Substitutions in a minibinder against a PIN domain-containing protein

The target is a PIN domain-containing protein with this sequence: MDILLDTHAFLWLTYDAPELSEQAKILFRDVNNNIYFSVVSAWEISVKYQLGKLPLPKLPMDFIEEQRNIYNITTLDLNESSIRYLLTLPNYHKDPFDRMLICQALTHDLTLLTTDSFIRQYPVKTIW

The starting minibinder is: MKDFLDDSTSEQTRRNVYRPLAEYFLKKYGKDSKKFYDIMEENRKIIFGDNKELAREVLKEVLQ

This is the structural model for those sequences.
Amino acid sequence: MDILLDTHAFLWLTYDAPELSEQAKILFRDVNNNIYFSVVSAWEISVKYQLGKLPLPKLPMDFIEEQRNIYNITTLDLNESSIRYLLTLPNYHKDPFDRMLICQALTHDLTLLTTDSFIRQYPVKTIW
Amino acid sequence: MKDFLDDSTSEQTRRNVYRPLAEYFLKKYGKDSKKFYDIMEENRKIIFGDNKELAREVLKEVLQ
Repeated sequence: MDILLDTHAFLWLTYDAPELSEQAKILFRDVNNNIYFSVVSAWEISVKYQLGKLPLPKLPMDFIEEQRNIYNITTLDLNESSIRYLLTLPNYHKDPFDRMLICQALTHDLTLLTTDSFIRQYPVKTIW
Repeated sequence: MKDFLDDSTSEQTRRNVYRPLAEYFLKKYGKDSKKFYDIMEENRKIIFGDNKELAREVLKEVLQ
């Protein structure tokens, strides 16, 4: 399965958070799954860190790179075709970062790992 | 992203965020440094809000 993490799912994984579902833990351990982390989520984490809303023990990109390597997570870059998709996206969800993740999941036919009920209103594959 | 540390965030997640910070700054400044305790107090406010007891429990474990 080709899985795109939402930003919360990534952080819950890195902190071994009890919020992470048992199914999500199984998906991360299955070597047949390809796990992607978007540069959009990296940007969001960096902004929250800069604003003092998300403390990290190192710079955001160093933290992210370390955690991606531990869990064998591939970076998903953002291209213009995904950005073009944004203008067709209904306004069910207001968060600009999550809206770009939805666009990337649709553009690349990825399953979005998320609990967000607003995201589920879109024609995007979701799992939790 | 919604706020990662909000009212719905579990106590265990808050501890798991705070502990690596304590370990990092303890190594950087040492246990007798005022700067270590000042930084951890600032992080306590972000991570635990008014709950000083949970932060103190984690610091005690790290300082052992």

Every structure and binding outcome here comes from prediction, and none has been measured.

Glutamate in place of the binder's Asn16, together with arginine in place of Leu21, is a large predicted loss for binding. Both sit in helix 1, where Asn16 hydrogen-bonds to the backbone of target Tyr15 and Leu21 rests against the target's Pro55, Leu56 and Pro57 loop. The variant has no reliable placement on the target. Either new charge could be responsible, and the starting design remains the parent, meaning the best design so far.

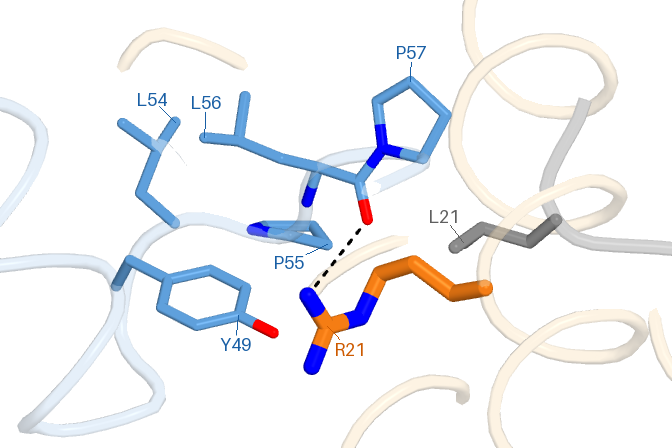
Arginine in place of Leu21, with the old side chain gray, the new one orange, and target residues including Pro55, Leu56 and Pro57 blue. Each close-up shows one of several predicted models, with close polar atoms joined by dashes; some don't hold up in repeat predictions, and the text doesn't count them.

Once histidine goes in place of Met1 and leucine in place of Ser10, the binder is expected to grip far more loosely than the parent. In the binder's opening loop, Met1 nestles among target Thr7, His8, Leu11, Glu44 and Lys48, while Ser10 hydrogen-bonds to target Glu19 through both backbone and side chain. Leucine cannot make that side-chain bond, but no dependable complex emerges and the two effects cannot be separated.

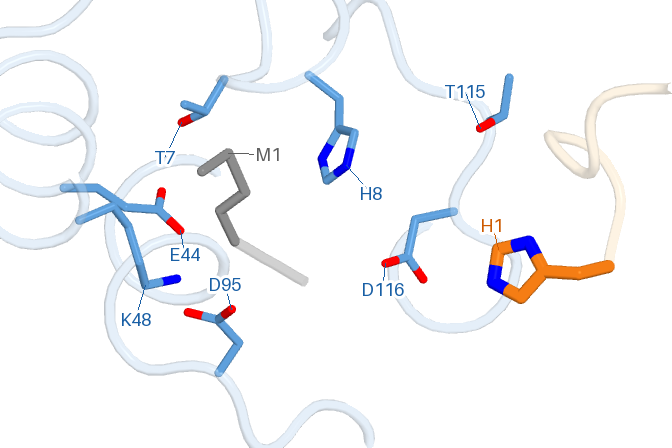
Histidine in place of Met1, laid onto the parent's pose near target His8, Glu44, Lys48 and Asp95.

Bearing aspartate in place of Met1 and serine in place of Tyr24, the binder is predicted to bind more strongly. Asp1 gives up methionine's packing and its backbone bonds to target Glu44 and Lys48, keeping the one to Asp95. In helix 1, Ser24 replaces the tyrosine's packing against target Pro57 with a hydrogen bond to that proline's backbone. The new bond may help, though neither substitution is tested alone. Both carry forward in the new parent.

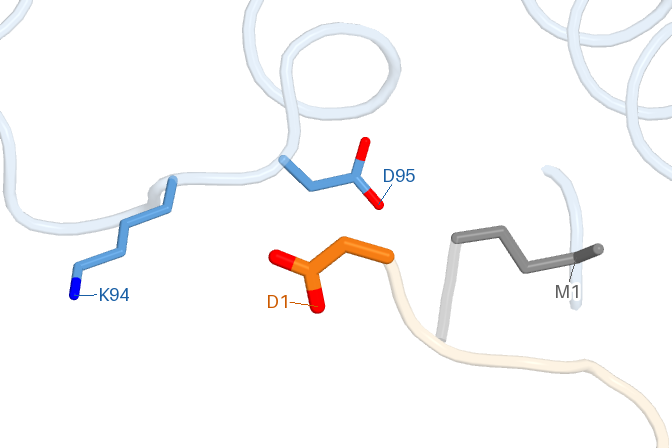
Aspartate in place of Met1 near target Lys94 and Asp95, with the old binder laid onto the new pose.

The variant with asparagine in place of Leu21 is modelled as a badly compromised binder. Leucine covers target Pro55 through Pro57, and with asparagine there the binder finds no convincing position. Plausibly, in this parent, the amide finds no partner to repay the cost of shedding water.

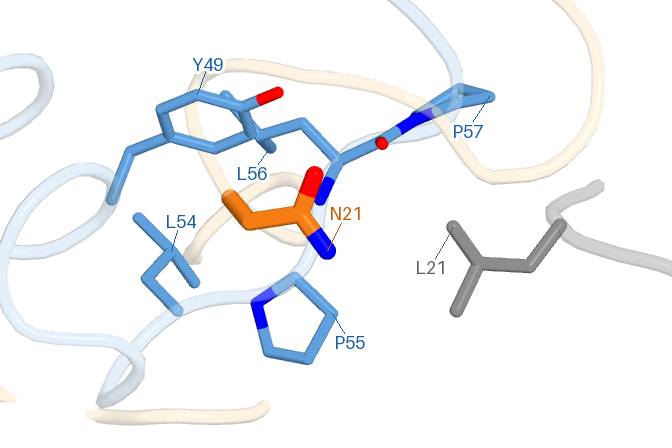
Asparagine in place of Leu21, laid onto the parent's pose beside target Pro55, Leu56 and Pro57.

Methionine in place of Asp1, with lysine in place of Asn16, is a computed loss for binding. Met1 again lies against target Thr7, His8 and Glu44. Lys16 still touches target Tyr15 but bonds to the backbone of Asp16 instead of Tyr15, and the binder's Lys2 loses its salt bridge to target Asp116. Whatever the restored packing offers, it apparently does not offset the other changes.

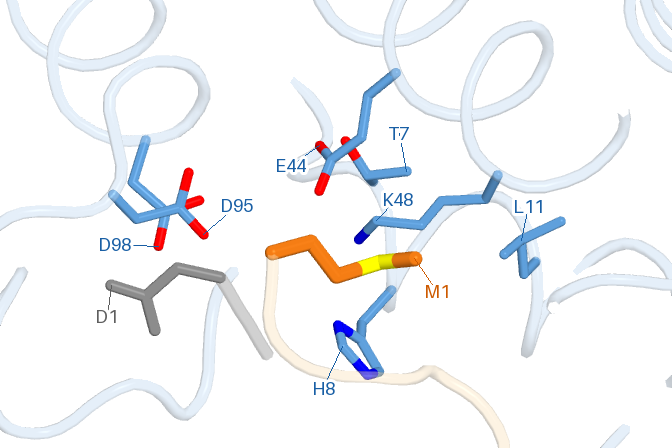
Methionine in place of Asp1 near target Thr7, His8, Glu44 and Asp95, with the old binder laid onto the new pose.

With methionine in place of Asp1 and tryptophan in place of Gln12, the predicted grip is much looser than the parent's. Asp1 has a backbone bond to target Asp95, and Gln12 in helix 1 leans on target Pro18. A bulky indole may fit poorly there, but this paired change yields no trustworthy structure to confirm it.

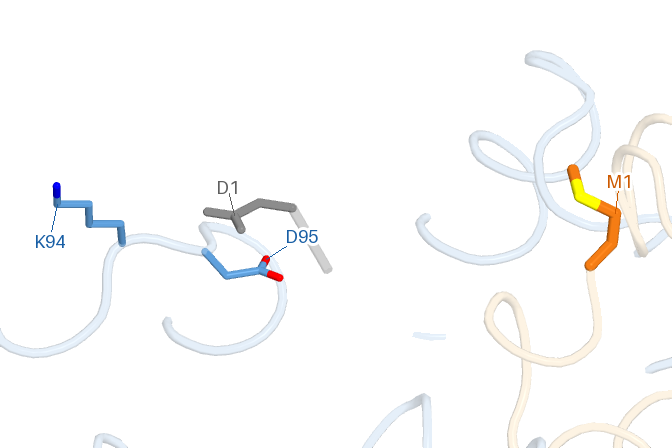
Methionine in place of Asp1, laid onto the parent's pose near target Lys94 and Asp95.

Carrying alanine in place of Leu21, the binder has about the same predicted strength, and the parent stays. Leucine's contact with target Pro55, Leu56 and Pro57 shrinks to a graze of Pro57. Its bulk therefore seems dispensable, which suggests that asparagine's trouble in this same parent comes from polarity more than lost packing.

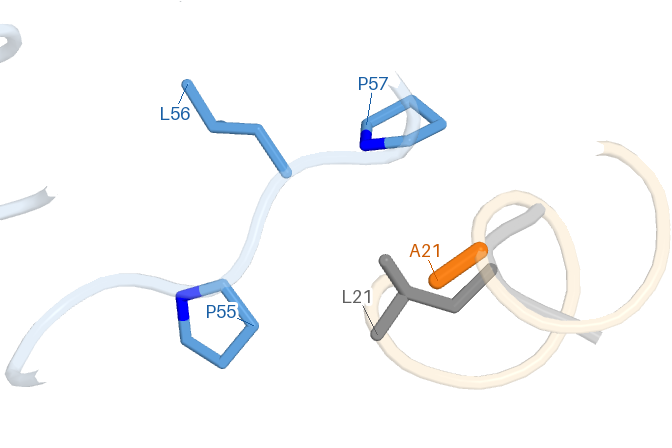
Alanine in place of Leu21 beside target Pro55, Leu56 and Pro57.

The variant with isoleucine in place of Asn16 comes out as a far poorer binder in the prediction, with no credible bound arrangement. Asn16 both touches target Tyr15 and hydrogen-bonds to its backbone. Isoleucine's branched hydrocarbon cannot supply that bond, so this single substitution points to a need for a polar group here.

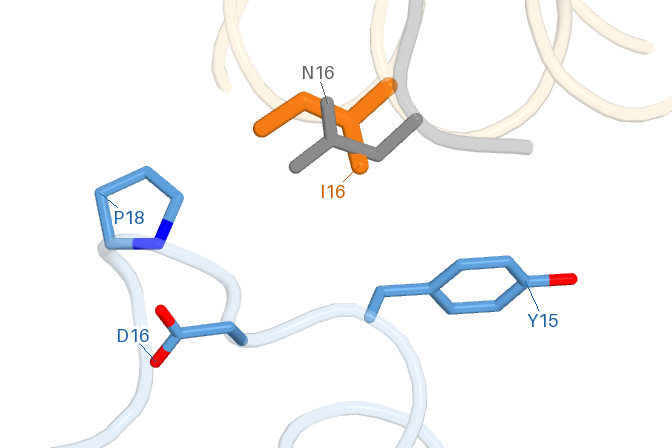
Isoleucine in place of Asn16 near target Tyr15, Asp16 and Pro18.

Leucine in place of Ser10, plus tyrosine in place of Ile46, is a heavy predicted loss. In the parent, Ser10 bonds to target Glu19 and Ile46 in helix 2 sits against target Pro55, while the variant cannot be placed with confidence. Both variants containing Leu10 fare badly, which casts suspicion on losing the hydroxyl, although each has a second substitution.

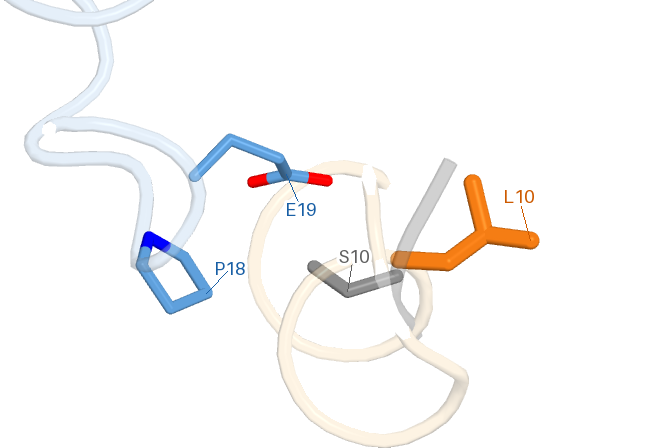
Leucine in place of Ser10, laid onto the parent's pose near target Pro18 and Glu19.

Once tyrosine is put in place of Asp3, the binder is expected to hold the target more loosely. This loop aspartate only brushes target His8 and Lys53, whereas tyrosine lies against Lys53. Meanwhile the binder's Lys2 loses its salt bridge to target Asp116. That loss, or the removal of a negative charge near target lysines, may outweigh the added contact.

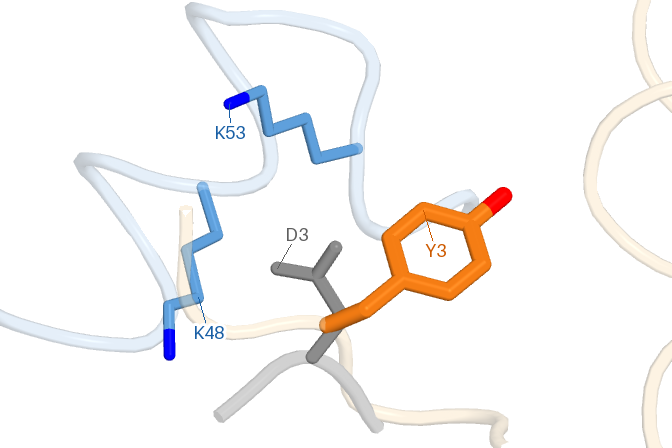
Tyrosine in place of Asp3 near target Lys48 and Lys53.

With serine in place of Val17, the binder is computed to bind far less strongly. Val17 in helix 1 presses against target Tyr15, and the variant has no well-defined docking position. A small hydroxyl side chain is probably a poor substitute for valine's nonpolar surface next to an aromatic ring.

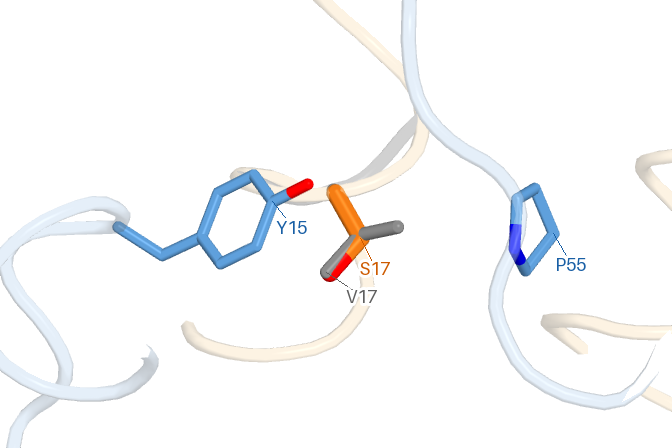
Serine in place of Val17, laid onto the parent's pose near target Tyr15 and Pro55.

The variant with leucine in place of Phe4 is a weaker binder by prediction. From the opening loop, the phenyl ring contacts target His8, Leu11, Trp12, Tyr15 and Leu54. Leucine keeps Leu11, shifts toward target Thr7, Ile45 and Lys48, and makes a backbone bond to His8, while binder Asn43 gains contact with target Pro55. Leaving the target's aromatic Trp12 and Tyr15 is the likely cost.

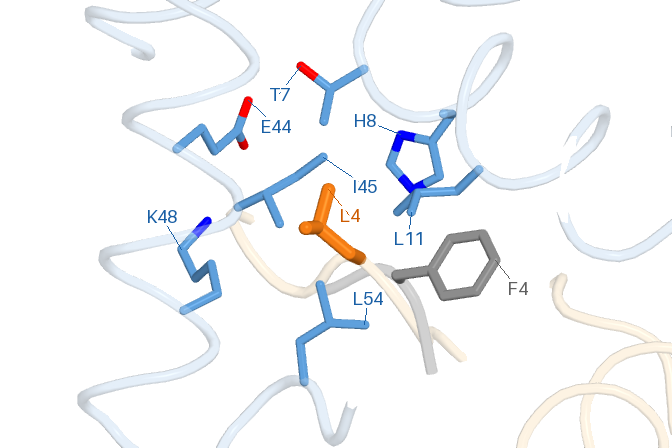
Leucine in place of Phe4 among target Thr7, His8, Leu11, Ile45 and Lys48.

Arginine in place of Lys2, together with lysine in place of Pro20, is a predicted gain for binding. Arg2 stays against target His8 but lacks the lysine's backbone bond to target Lys48 and salt bridge to Asp116. Lys20 keeps the proline's contact with target Pro57 and also reaches Tyr15. The binder's Leu5 and Phe25 now meet target Pro55 and Pro57, respectively. Removing a proline from helix 1 may let it seat better, but the credit belongs to the pair, and this variant becomes the parent.

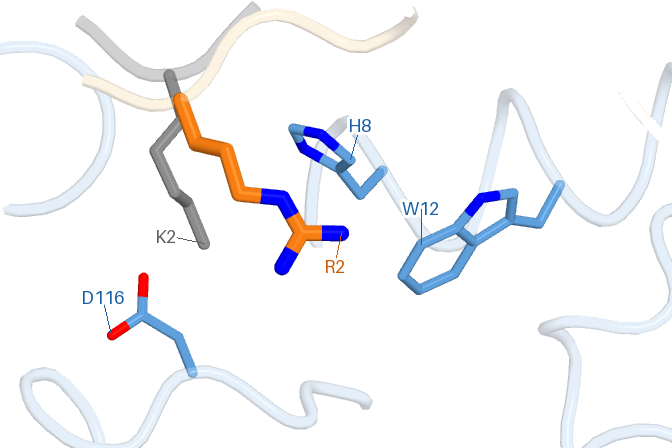
Arginine in place of Lys2 near target His8, Trp12 and Asp116.

When leucine goes in place of Phe4 in this parent, the modelled grip is far looser. Leucine retains target Leu11 and Leu54 but again trades Trp12 and Tyr15 for residues including Thr7, Glu44, Ile45 and Lys48. Binder Lys20 also comes off target Pro57. A loss in both parents suggests that the aromatic ring offers something hydrophobicity alone does not.

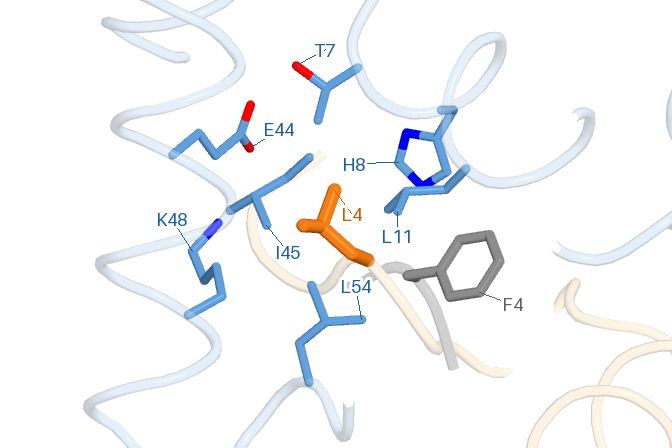
Leucine in place of Phe4 among target Leu11, Glu44, Ile45, Lys48 and Leu54.

Bearing asparagine in place of Leu21, the current parent is predicted to bind more strongly. Where leucine only packs, Asn21 hydrogen-bonds to target Tyr15 and the backbone of Pro55 while still touching Leu56 and Pro57. Binder Asp3 gains a salt bridge to target Lys48, though binder Lys20 leaves target Pro57. The same substitution is a large predicted loss before Arg2 and Lys20 arrive, so those changes probably position the amide where it can find partners. Asn21 carries forward.

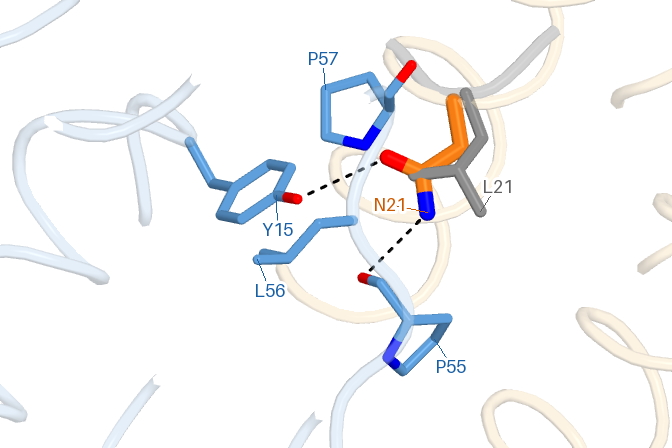
Asparagine in place of Leu21 beside target Tyr15, Pro55, Leu56 and Pro57.

The variant with histidine in place of Thr9 and valine in place of Asn43 is modelled as a severely compromised binder. Loop residue Thr9 hardly reaches target Glu19, and Asn43 in helix 2 only skims target Pro55. His9 settles on target Trp12 and Val43 on Pro55, and binder Arg2 and Lys20 gain hydrogen bonds to target Lys48 and Thr14. However, binder Asp1, Asp3 and Asn21 lose their respective links to target Asp95, Lys48 and Tyr15. The new contacts seem to come at the expense of more useful ones.

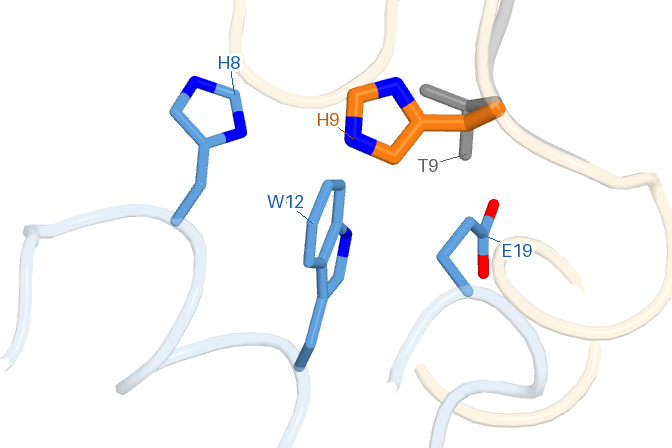
Histidine in place of Thr9 near target His8, Trp12 and Glu19.

Glutamate in place of Ile46 is a computed loss for binding. Both side chains lie against target Lys53 and Pro55, so the contacts do not explain the result. One possibility is the cost of partly burying a carboxylate that forms no salt bridge with the lysine.

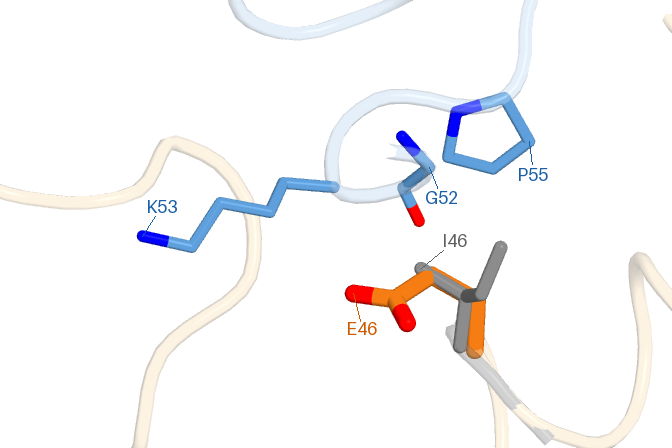
Glutamate in place of Ile46 near target Gly52, Lys53 and Pro55.

Once valine stands in place of Arg2, the binder is expected to grip more loosely than the parent. Arginine rests on target His8, while the shorter valine merely grazes target Lys48. Neighbouring Asp1 loses its salt bridge to target Lys48 and its contact with Asp95, although it also escapes the like charge of Glu44. A long side chain at position 2 may help hold the tip of the loop in place.

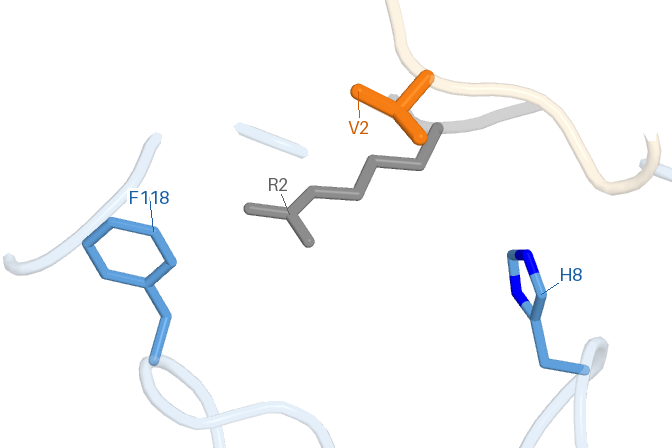
Valine in place of Arg2 near target His8 and Phe118.

The best design overall carries Asp1, Arg2, Lys20, Asn21 and Ser24, and is predicted to bind far better than the start, with a confidently modelled interface. Its sequence is: DRDFLDDSTSEQTRRNVYRKNAESFLKKYGKDSKKFYDIMEENRKIIFGDNKELAREVLKEVLQ

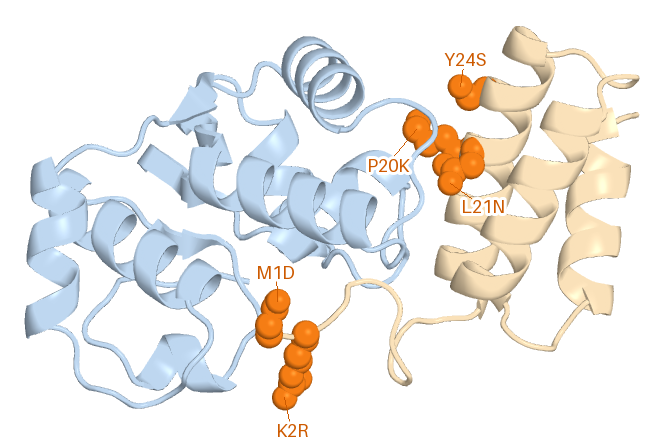
The whole final complex, with the target pale blue, the binder pale orange, and side chains that differ from the start as orange spheres.

The predictions favor a binder that gathers around target Tyr15 and the Pro55 to Pro57 loop. The clearest support is for an aromatic ring at binder position 4, reaching target Trp12 and Tyr15, a hydrogen-bonding amide at 16, and nonpolar side chains at 17 and 46. At binder position 21, leucine and alanine do about equally well in an earlier parent, while asparagine is favored only once Arg2 and Lys20 are present. In the opening loop, the predictions favor a long side chain at 2 and an aspartate at 3 within reach of target Lys48. Support for the binder's Asp1, Lys20 and Ser24, and for its Ser10 facing target Glu19, comes only from paired substitutions.

On the binder, the predictions argue against leucine at 4, isoleucine at 16, serine at 17, glutamate at 46, tyrosine at 3 and valine at 2. They also disfavor extra packing that comes with the loss of existing salt bridges and hydrogen bonds, so judge each substitution by its effect on the whole interface of the parent it goes into.